# Editing a minibinder against proteic killer suppression protein

The target is the bacterial proteic killer suppression protein.

Target sequence: MGCMIQSFRCKSTQAMFEGECPQRFSAIQAVAERKLAQLEAAQTLDFLRSPPGNRLEKLAGDREGQWSIRINAQWRICFTWSDLDPADVEIVDYH

Starting binder sequence: DLALYIRLFIAYRNAKTADEMIAAVKKNGATKKDVKLFIKEMIEDGYEGNKKFQAFIKEFKNQ

This is the structural model for those sequences.
């Protein structure tokens, strides 16, 4: 019964989730915090298909096995979905 | 207030009508300013063209 982020891939993303904002994320802070909260609240992967601006996507190549939701044109949140929970969460520059 | 945003977002997803969402806004103690921010954030997330959402905006303005 997943409904919580299990792990973060990097300390910067974890800090953002915990209420600190690393300088490199300052311009996207409000949106990133909102998207992380949506991810934390997700009980299913399908929950993340809404809001439609998330543009939930299964990734390929070097990130095969991961999913992303969109922060903006440059930034996404990448994560895995295992045992009904999001894990390995990372804010990624994806331009 | 991030916790309020998430509660309103979940309520919106569960509401079948604009009136149900208005009731949820009141139940959560959201001020007019809180609701305006929620609306702005939902539009940023792609809800502007959604008919249920537009009906909520219209009904909220009538409050």
């Amino acid at each position: 019964m997943g409904c919580m982020i299990q792990s973060f891939r990097c300390k910067s993303t974890q800090a953002m989730f915990e209420g600190e904002c690393p300088q490199r994320f300052s311009a996207i802070q409000a949106v990133a915090e909102r998207k992380l909260a949506q991810l934390e609240a997700a009980q299913t992967l399908d929950f993340l298909r809404s809001p439609p601006g998330n543009r939930l996507e299964k990734l390929a190549g070097d990130r095969e096995g991961q999913w992303s939701i969109r922060i903006n044109a440059q930034w996404r949140i990448c994560f895995t979905w295992s045992d009904l929970d999001p894990a390995d969460v990372e804010i990624v520059d994806y331009h | 207030d991030l916790a309020l945003y998430i509660r309103l977002f979940i309520a919106y997803r569960n509401a079948k009508t604009a009136d149900e969402m208005i009731a949820a806004v009141k139940k959560n103690g959201a001020t007019k300013k809180d609701v305006k921010l929620f609306i702005k954030e939902m539009i940023e997330d792609g809800y502007e063209g959604n008919k249920k959402f537009q009906a909520f905006i219209k009904e909220f303005k009538n409050q």

All structures and outcomes here are computed predictions, and none has been measured in an experiment.

## Mutant 1: F9Y+A11S

Predicted binding affinity following F9Y+A11S turns out far higher than that of the starting design. Both edits sit in binder helix 1. Like F9, Y9 rests against target F47 and P51, but it also reaches target Q38 and hydrogen-bonds to the backbone of target S50, while binder I6 picks up target A41. Position 11 makes no lasting contact before or after. The tyrosine hydroxyl is a plausible source of the gain, although the edits are not tested separately. This mutant becomes the template, the design on which further edits are made.

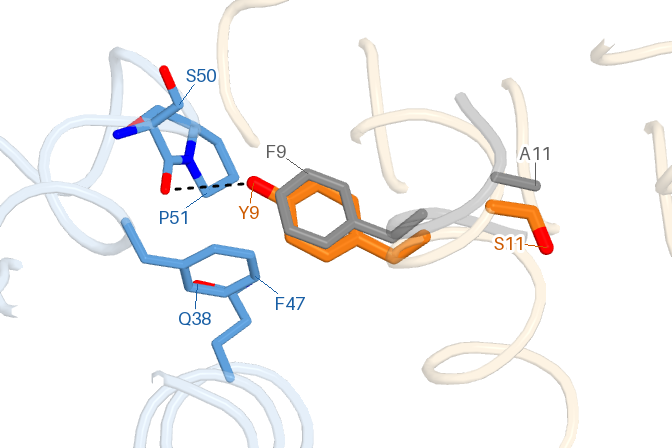
F9Y+A11S near target Q38, F47, S50 and P51, with old side chains in gray, new ones in orange and target residues in blue. Only one of the repeated predictions is pictured each time, with dashes for its possible hydrogen bonds; the description keeps to bonds found in a majority of the models.

## Mutant 2: D45Q

Under D45Q, predicted affinity for the target goes down sharply. In the template, D45 in binder helix 3 forms salt bridges with target R34 and K35, touches target P51 and shares a backbone hydrogen bond with target G53. With glutamine, the binder cannot be placed reliably. Losing a negative charge beside these basic residues is a likely cause, and the template keeps D45.

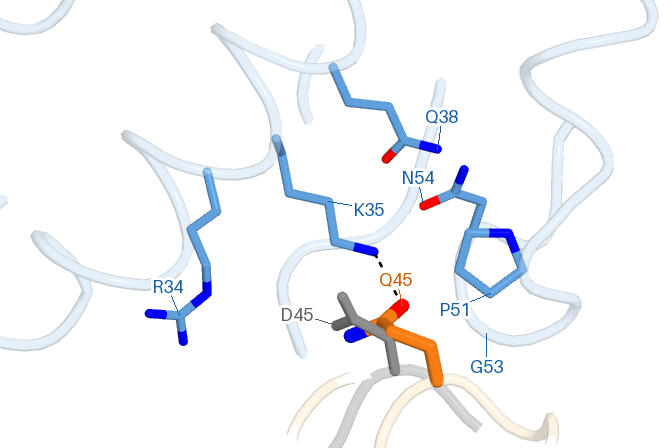
D45Q with target R34, K35, Q38, P51, G53 and N54.

## Mutant 3: Y47W

For the binder in complex with the target, Y47W is predicted to be an affinity-enhancing change. This binder loop residue lies against target P51 and P52 as tyrosine, and against target S50 and P51 as tryptophan. Binder L2 loses target E33, and binder Y9 loses both target P51 and its hydrogen bond to target S50. The larger ring may cover this proline-rich patch well enough to outweigh those losses. W47 joins the template.

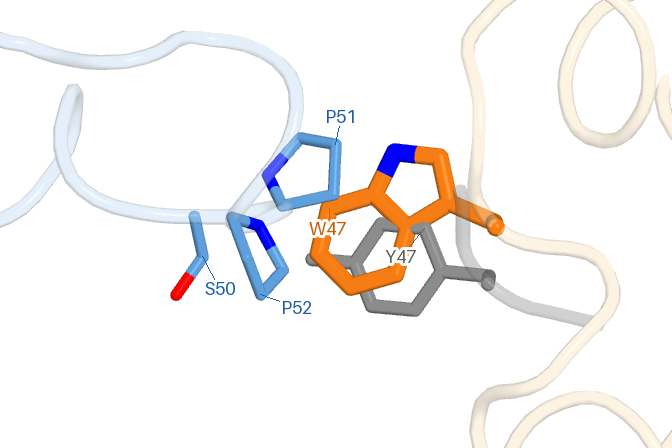
Y47W beside target S50, P51 and P52.

## Mutant 4: R13Q

Computed affinity following R13Q turns out far lower. R13, in binder helix 1, leans on target F47 and hydrogen-bonds to its backbone. Glutamine keeps both interactions and adds a bond to the backbone of target S50. Binder Y9 and D45 also gain contacts, while binder I10 loses target A41. The contacts do not explain so large a drop, and the edit is set aside.

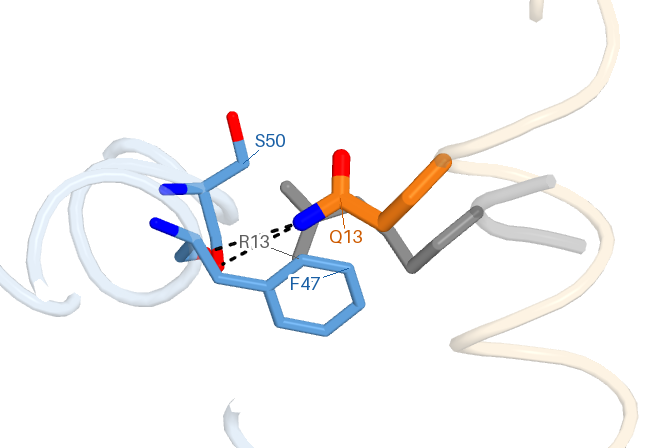
R13Q beside target F47 and S50.

## Mutant 5: Y9L

Under Y9L, modelled affinity goes down steeply. The template's Y9 spans target Q38 and F47, whereas leucine reaches only Q38. Its neighbours in helix 1 loosen too: binder Y5 loses its hydrogen bond to target Q38, and binder I6 leaves target Q38 and A41, although binder R13 gains a bond to target S50. Leucine appears too short to bridge this surface. Y9 stays.

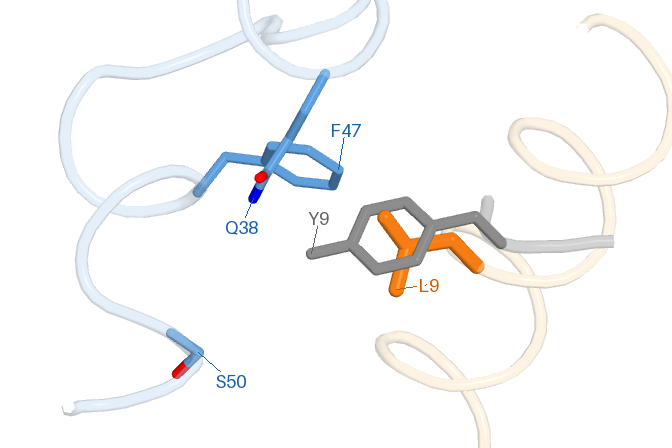
Y9L with target Q38, F47 and S50.

## Mutant 6: R13K

In the modelled complex, R13K is a strongly affinity-reducing change. Lysine preserves the positive charge, the contact with target F47 and the hydrogen bond to its backbone, and adds a bond to target S50. Binder Y9 trades target Q38 for hydrogen bonds to S50, and binder I10 loses target A41. The cause of the drop is unclear, but as with R13Q, added hydrogen bonds do not ensure a better prediction. The template is unchanged.

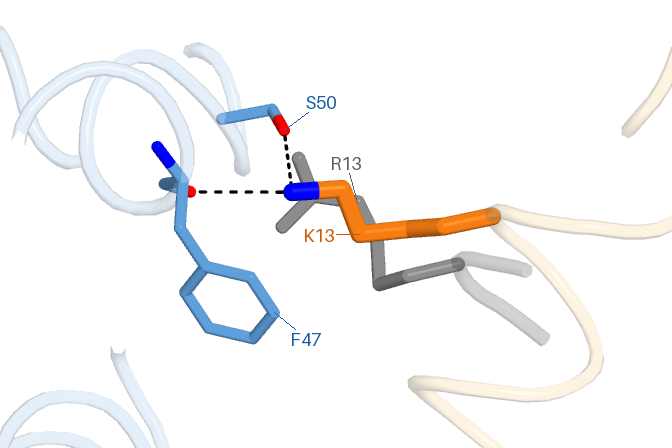
R13K beside target F47 and S50.

## Mutant 7: Y9H

Predicted affinity following Y9H turns out much lower. Histidine hydrogen-bonds to target S50 and sits against S50 and P51, giving up the tyrosine's contacts with target Q38 and F47. Binder I6 and I10 both lose target A41. Since histidine and leucine each miss target F47, position 9 may need a ring large and hydrophobic enough to meet it. The template retains Y9.

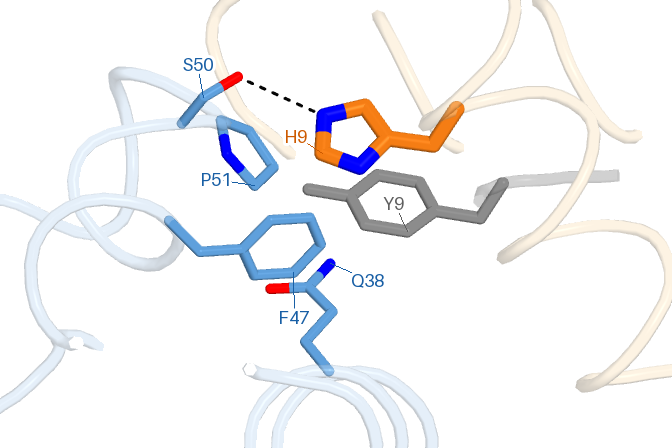
Y9H with target Q38, F47, S50 and P51.

## Mutant 8: R13Y

Under R13Y, predicted affinity for the target goes up. Tyrosine gives up the arginine's hydrogen bond to the backbone of target F47 and lies against both F47 and S50. Binder L2 regains target E33, Y9 shifts from target Q38 to P51, I10 loses target A41, and the D45 salt bridge moves from target R34 to K35.

An aromatic face seems to suit this site better than a flexible polar chain. The I10 contact is lost here too, so its loss alone is unlikely to explain R13Q or R13K. Y13 is carried into the template.

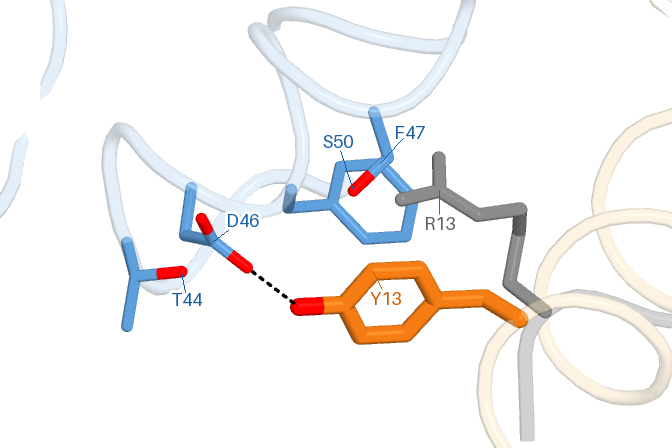
R13Y with target T44, D46, F47 and S50.

## Mutant 9: I6V+D45H

The I6V+D45H mutant is predicted to reduce affinity greatly. In the template, binder I6 fits against target A37, Q38 and A41, while binder D45 pairs with target K35 and hydrogen-bonds to target Q38. Valine shortens the first side chain and histidine removes the charge of the second. No dependable binding arrangement emerges, so the effects cannot be separated. Neither edit is kept.

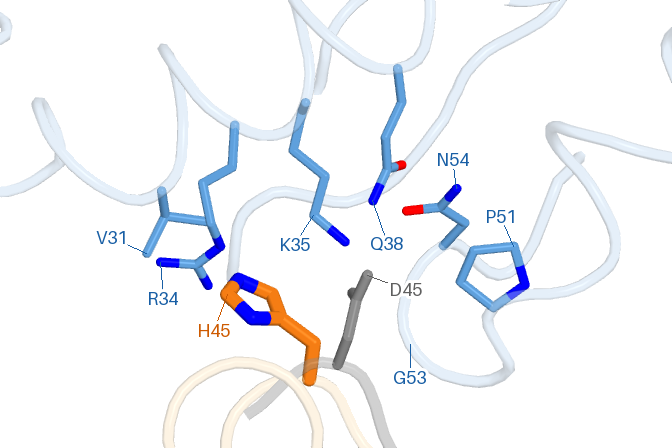
D45H overlaid on the template's pose, near target R34, K35, Q38, P51 and G53.

## Mutant 10: Y5F+Y13R

Modelled affinity following Y5F+Y13R turns out far lower. In binder helix 1, F5 still touches target R34 but lacks the hydroxyl for the hydrogen bond to target Q38. R13 recovers its bond to the backbone of target F47 and loses the tyrosine's contact with target S50. Binder L2 and I6 also shed contacts. Undoing R13Y probably accounts for part of the drop, and Y5F may add to it, though it is not tested alone. The template keeps both tyrosines.

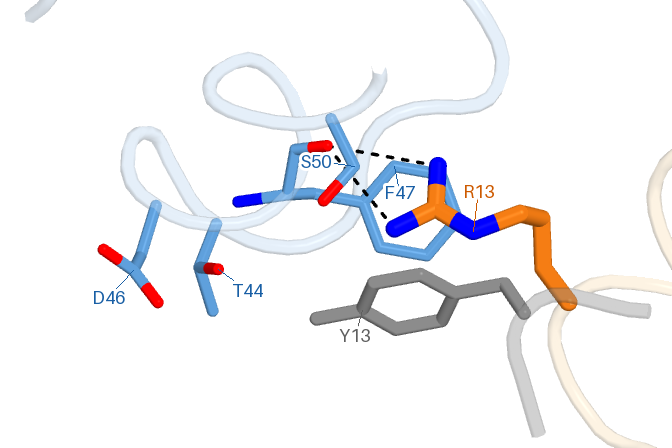
Y13R with target T44, D46, F47 and S50.

## Mutant 11: E44H+D45Q

Under E44H+D45Q, computed affinity goes down sharply. These edits remove adjacent acids from binder helix 3, where E44 pairs with target R34 and D45 with target K35. The mutant's position on the target is too uncertain to read new contacts. D45Q alone has the same effect on an earlier template, so E44H need not be responsible. Both edits are dropped.

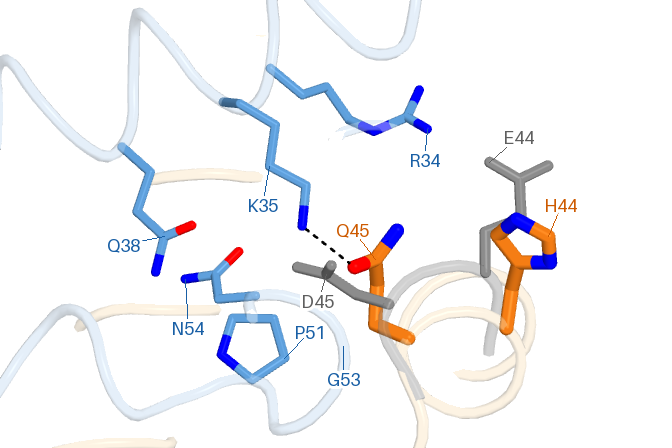
E44H+D45Q with target R34, K35, Q38, P51 and G53.

## Mutant 12: I6L

For the bound complex, I6L is a predicted affinity-reducing change. Leucine keeps the isoleucine's contacts with target A37 and A41 but loses target Q38. The two side chains are equal in size and differ in branching, which suggests that shape matters where binder helix 1 meets this target helix. I6 stays.

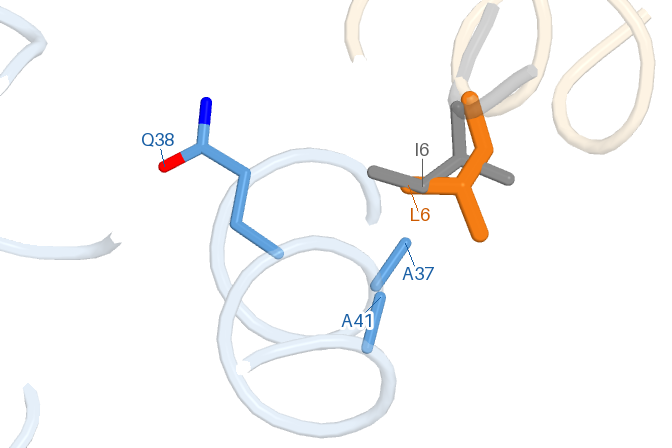
I6L beside target A37, Q38 and A41.

## Mutant 13: E44Q

Predicted affinity following E44Q turns out essentially unchanged. The salt bridge from binder E44 to target R34 becomes a hydrogen bond from Q44 to the same residue. A neutral polar partner seems sufficient here, in contrast to neighbouring position 45. With no clear gain, the template keeps E44.

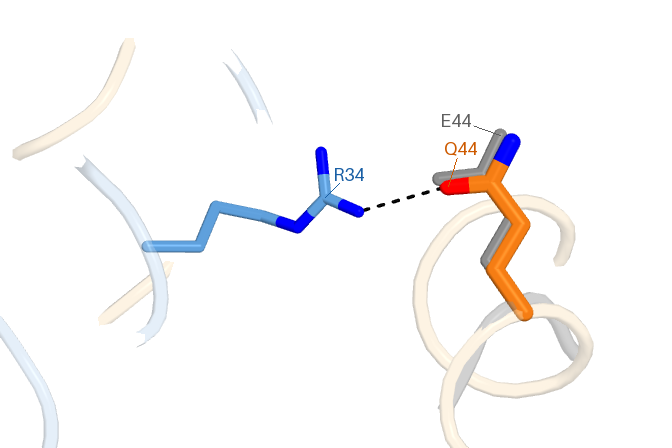
E44Q beside target R34.

## Mutant 14: Y13M

Under Y13M, affinity is predicted to go down substantially. Methionine still touches target S50 but loses target F47, and a regained salt bridge between binder D45 and target R34 does not compensate. Hydrophobicity alone appears insufficient at position 13, where a flat ring may fit the target's phenylalanine better. Y13 is retained.

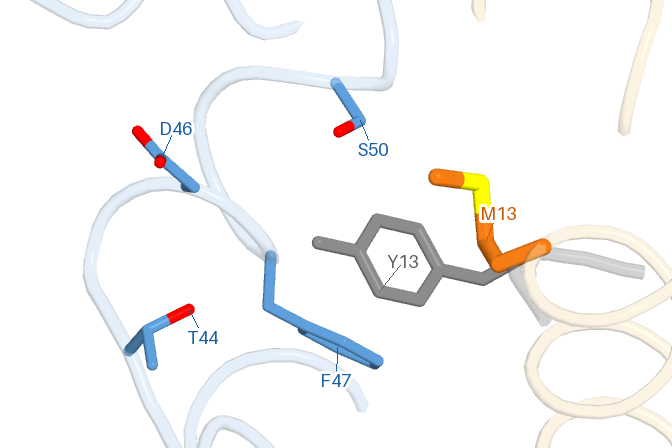
Y13M with target T44, D46, F47 and S50.

## Mutant 15: D45L

In the computed complex, D45L is a strongly affinity-reducing change. Leucine branches like aspartate, but its side chain can form neither the salt bridge to target K35 nor the hydrogen bond to target Q38. The binder has no well-defined placement, consistent with a nonpolar group being poorly suited to this polar site. The template keeps D45.

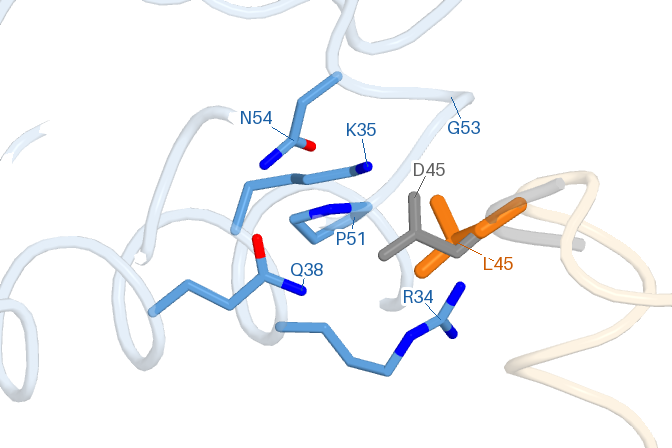
D45L overlaid on the template's pose, near target R34, K35, Q38, P51 and G53.

## Mutant 16: Y5Q+D45G

Expected affinity following Y5Q+D45G turns out far lower. Binder Y5 and D45 both hydrogen-bond to target Q38 in the template. The edits remove the ring that lies against target R34 and the acid that pairs with target K35, and glycine may also loosen helix 3. The resulting complex is too uncertain to assign the loss to either edit, and neither is carried forward.

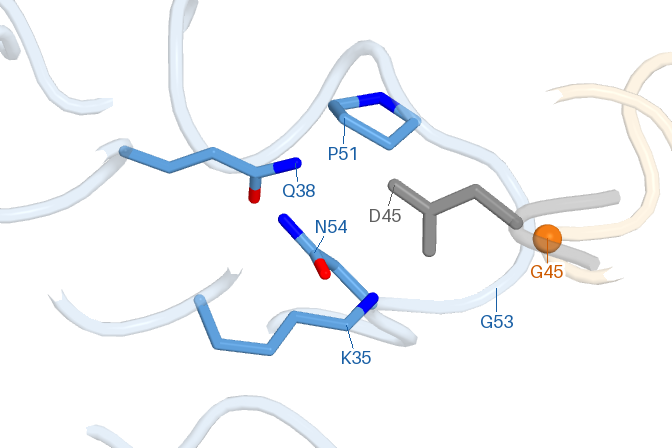
D45G overlaid on the template's pose, near target K35, Q38, P51, G53 and N54.

## Mutant 17: Y13M+A23K

Under Y13M+A23K, modelled affinity goes down steeply. M13 again keeps target S50 and loses target F47, and binder Y5 loses its hydrogen bond to target Q38. Position 23, in binder helix 2, has no persistent contact as alanine or lysine. Y13M alone gives a large drop, so it is probably enough to explain this one. The template is unchanged.

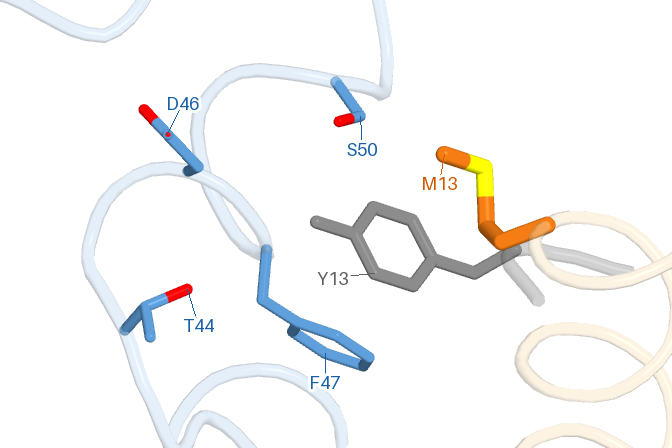
The Y13M edit near target T44, D46, F47 and S50.

## Mutant 18: D45Q

On the current template, D45Q is predicted to be a strongly affinity-reducing change. Binder D45 engages target K35, Q38, P51 and G53, whereas Q45 again leaves the binding arrangement unresolved. Adding W47 and Y13 has apparently not relieved the binder's dependence on this short acidic side chain. D45 stays.

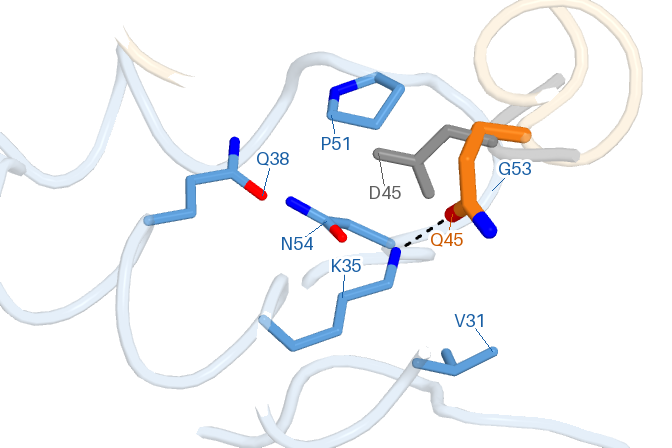
D45Q with target V31, K35, Q38, P51, G53 and N54.

## Mutant 19: Y13M+E41Y

Predicted affinity following Y13M+E41Y turns out far lower. In binder helix 3, Y41 rests against target R34 just as E41 does. M13 loses target F47 while binder D45 gains a salt bridge to target R34, repeating the pattern of Y13M alone. E41Y does not rescue that loss, and its own effect is unknown. Neither edit is kept.

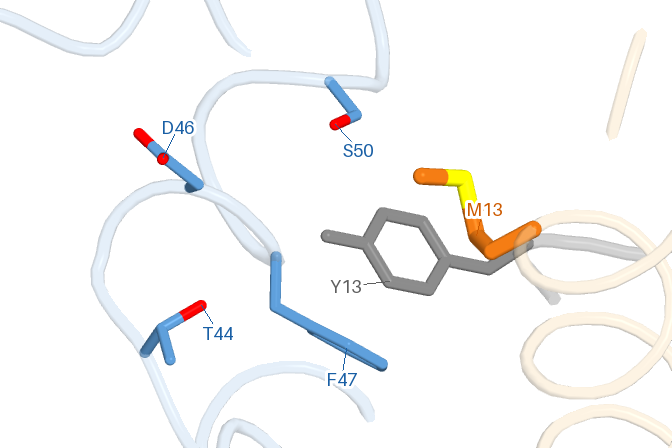
Y13M beside target T44, D46, F47 and S50.

## The resulting design and the target's preferences

The best design is mutant 8, which carries F9Y+A11S+R13Y+Y47W. It is predicted to bind far better than the starting design, and its interface is modelled with confidence.

Final binder sequence: DLALYIRLYISYYNAKTADEMIAAVKKNGATKKDVKLFIKEMIEDGWEGNKKFQAFIKEFKNQ

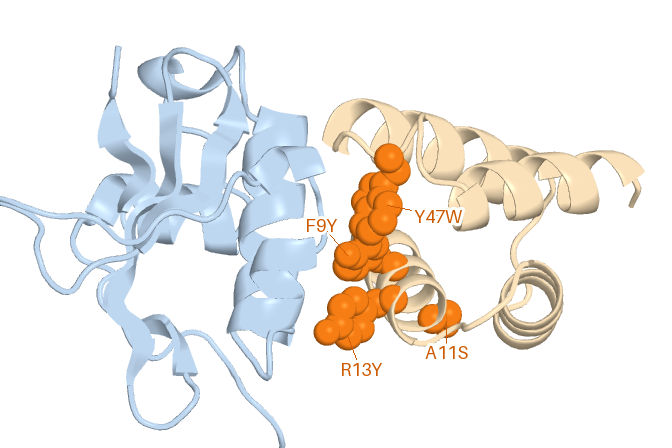
The whole final complex, with the target in pale blue, the binder in pale orange and side chains that differ from the start as orange spheres.

The predictions favor aromatic side chains over the target patch formed by F47, S50, P51 and P52: tyrosine at binder positions 9 and 13, and tryptophan at binder position 47. Binder I10 also meets target F47. Along the target helix from E33 to A41, binder L2, Y5 and I6 supply the packing. Isoleucine is preferred to leucine at position 6, and the hydrogen bond from Y5 to target Q38 looks worth keeping, though that evidence comes only from paired edits.

Beside target R34 and K35, the predictions strongly favor aspartate at binder position 45, since every mutant that replaces it lacks a reliable placement. Binder E41 and E44 both meet target R34, and position 44 tolerates glutamine. The changes to avoid, according to the predictions, are replacing D45, putting leucine or histidine at position 9, and using flexible side chains at position 13, even those that add hydrogen bonds.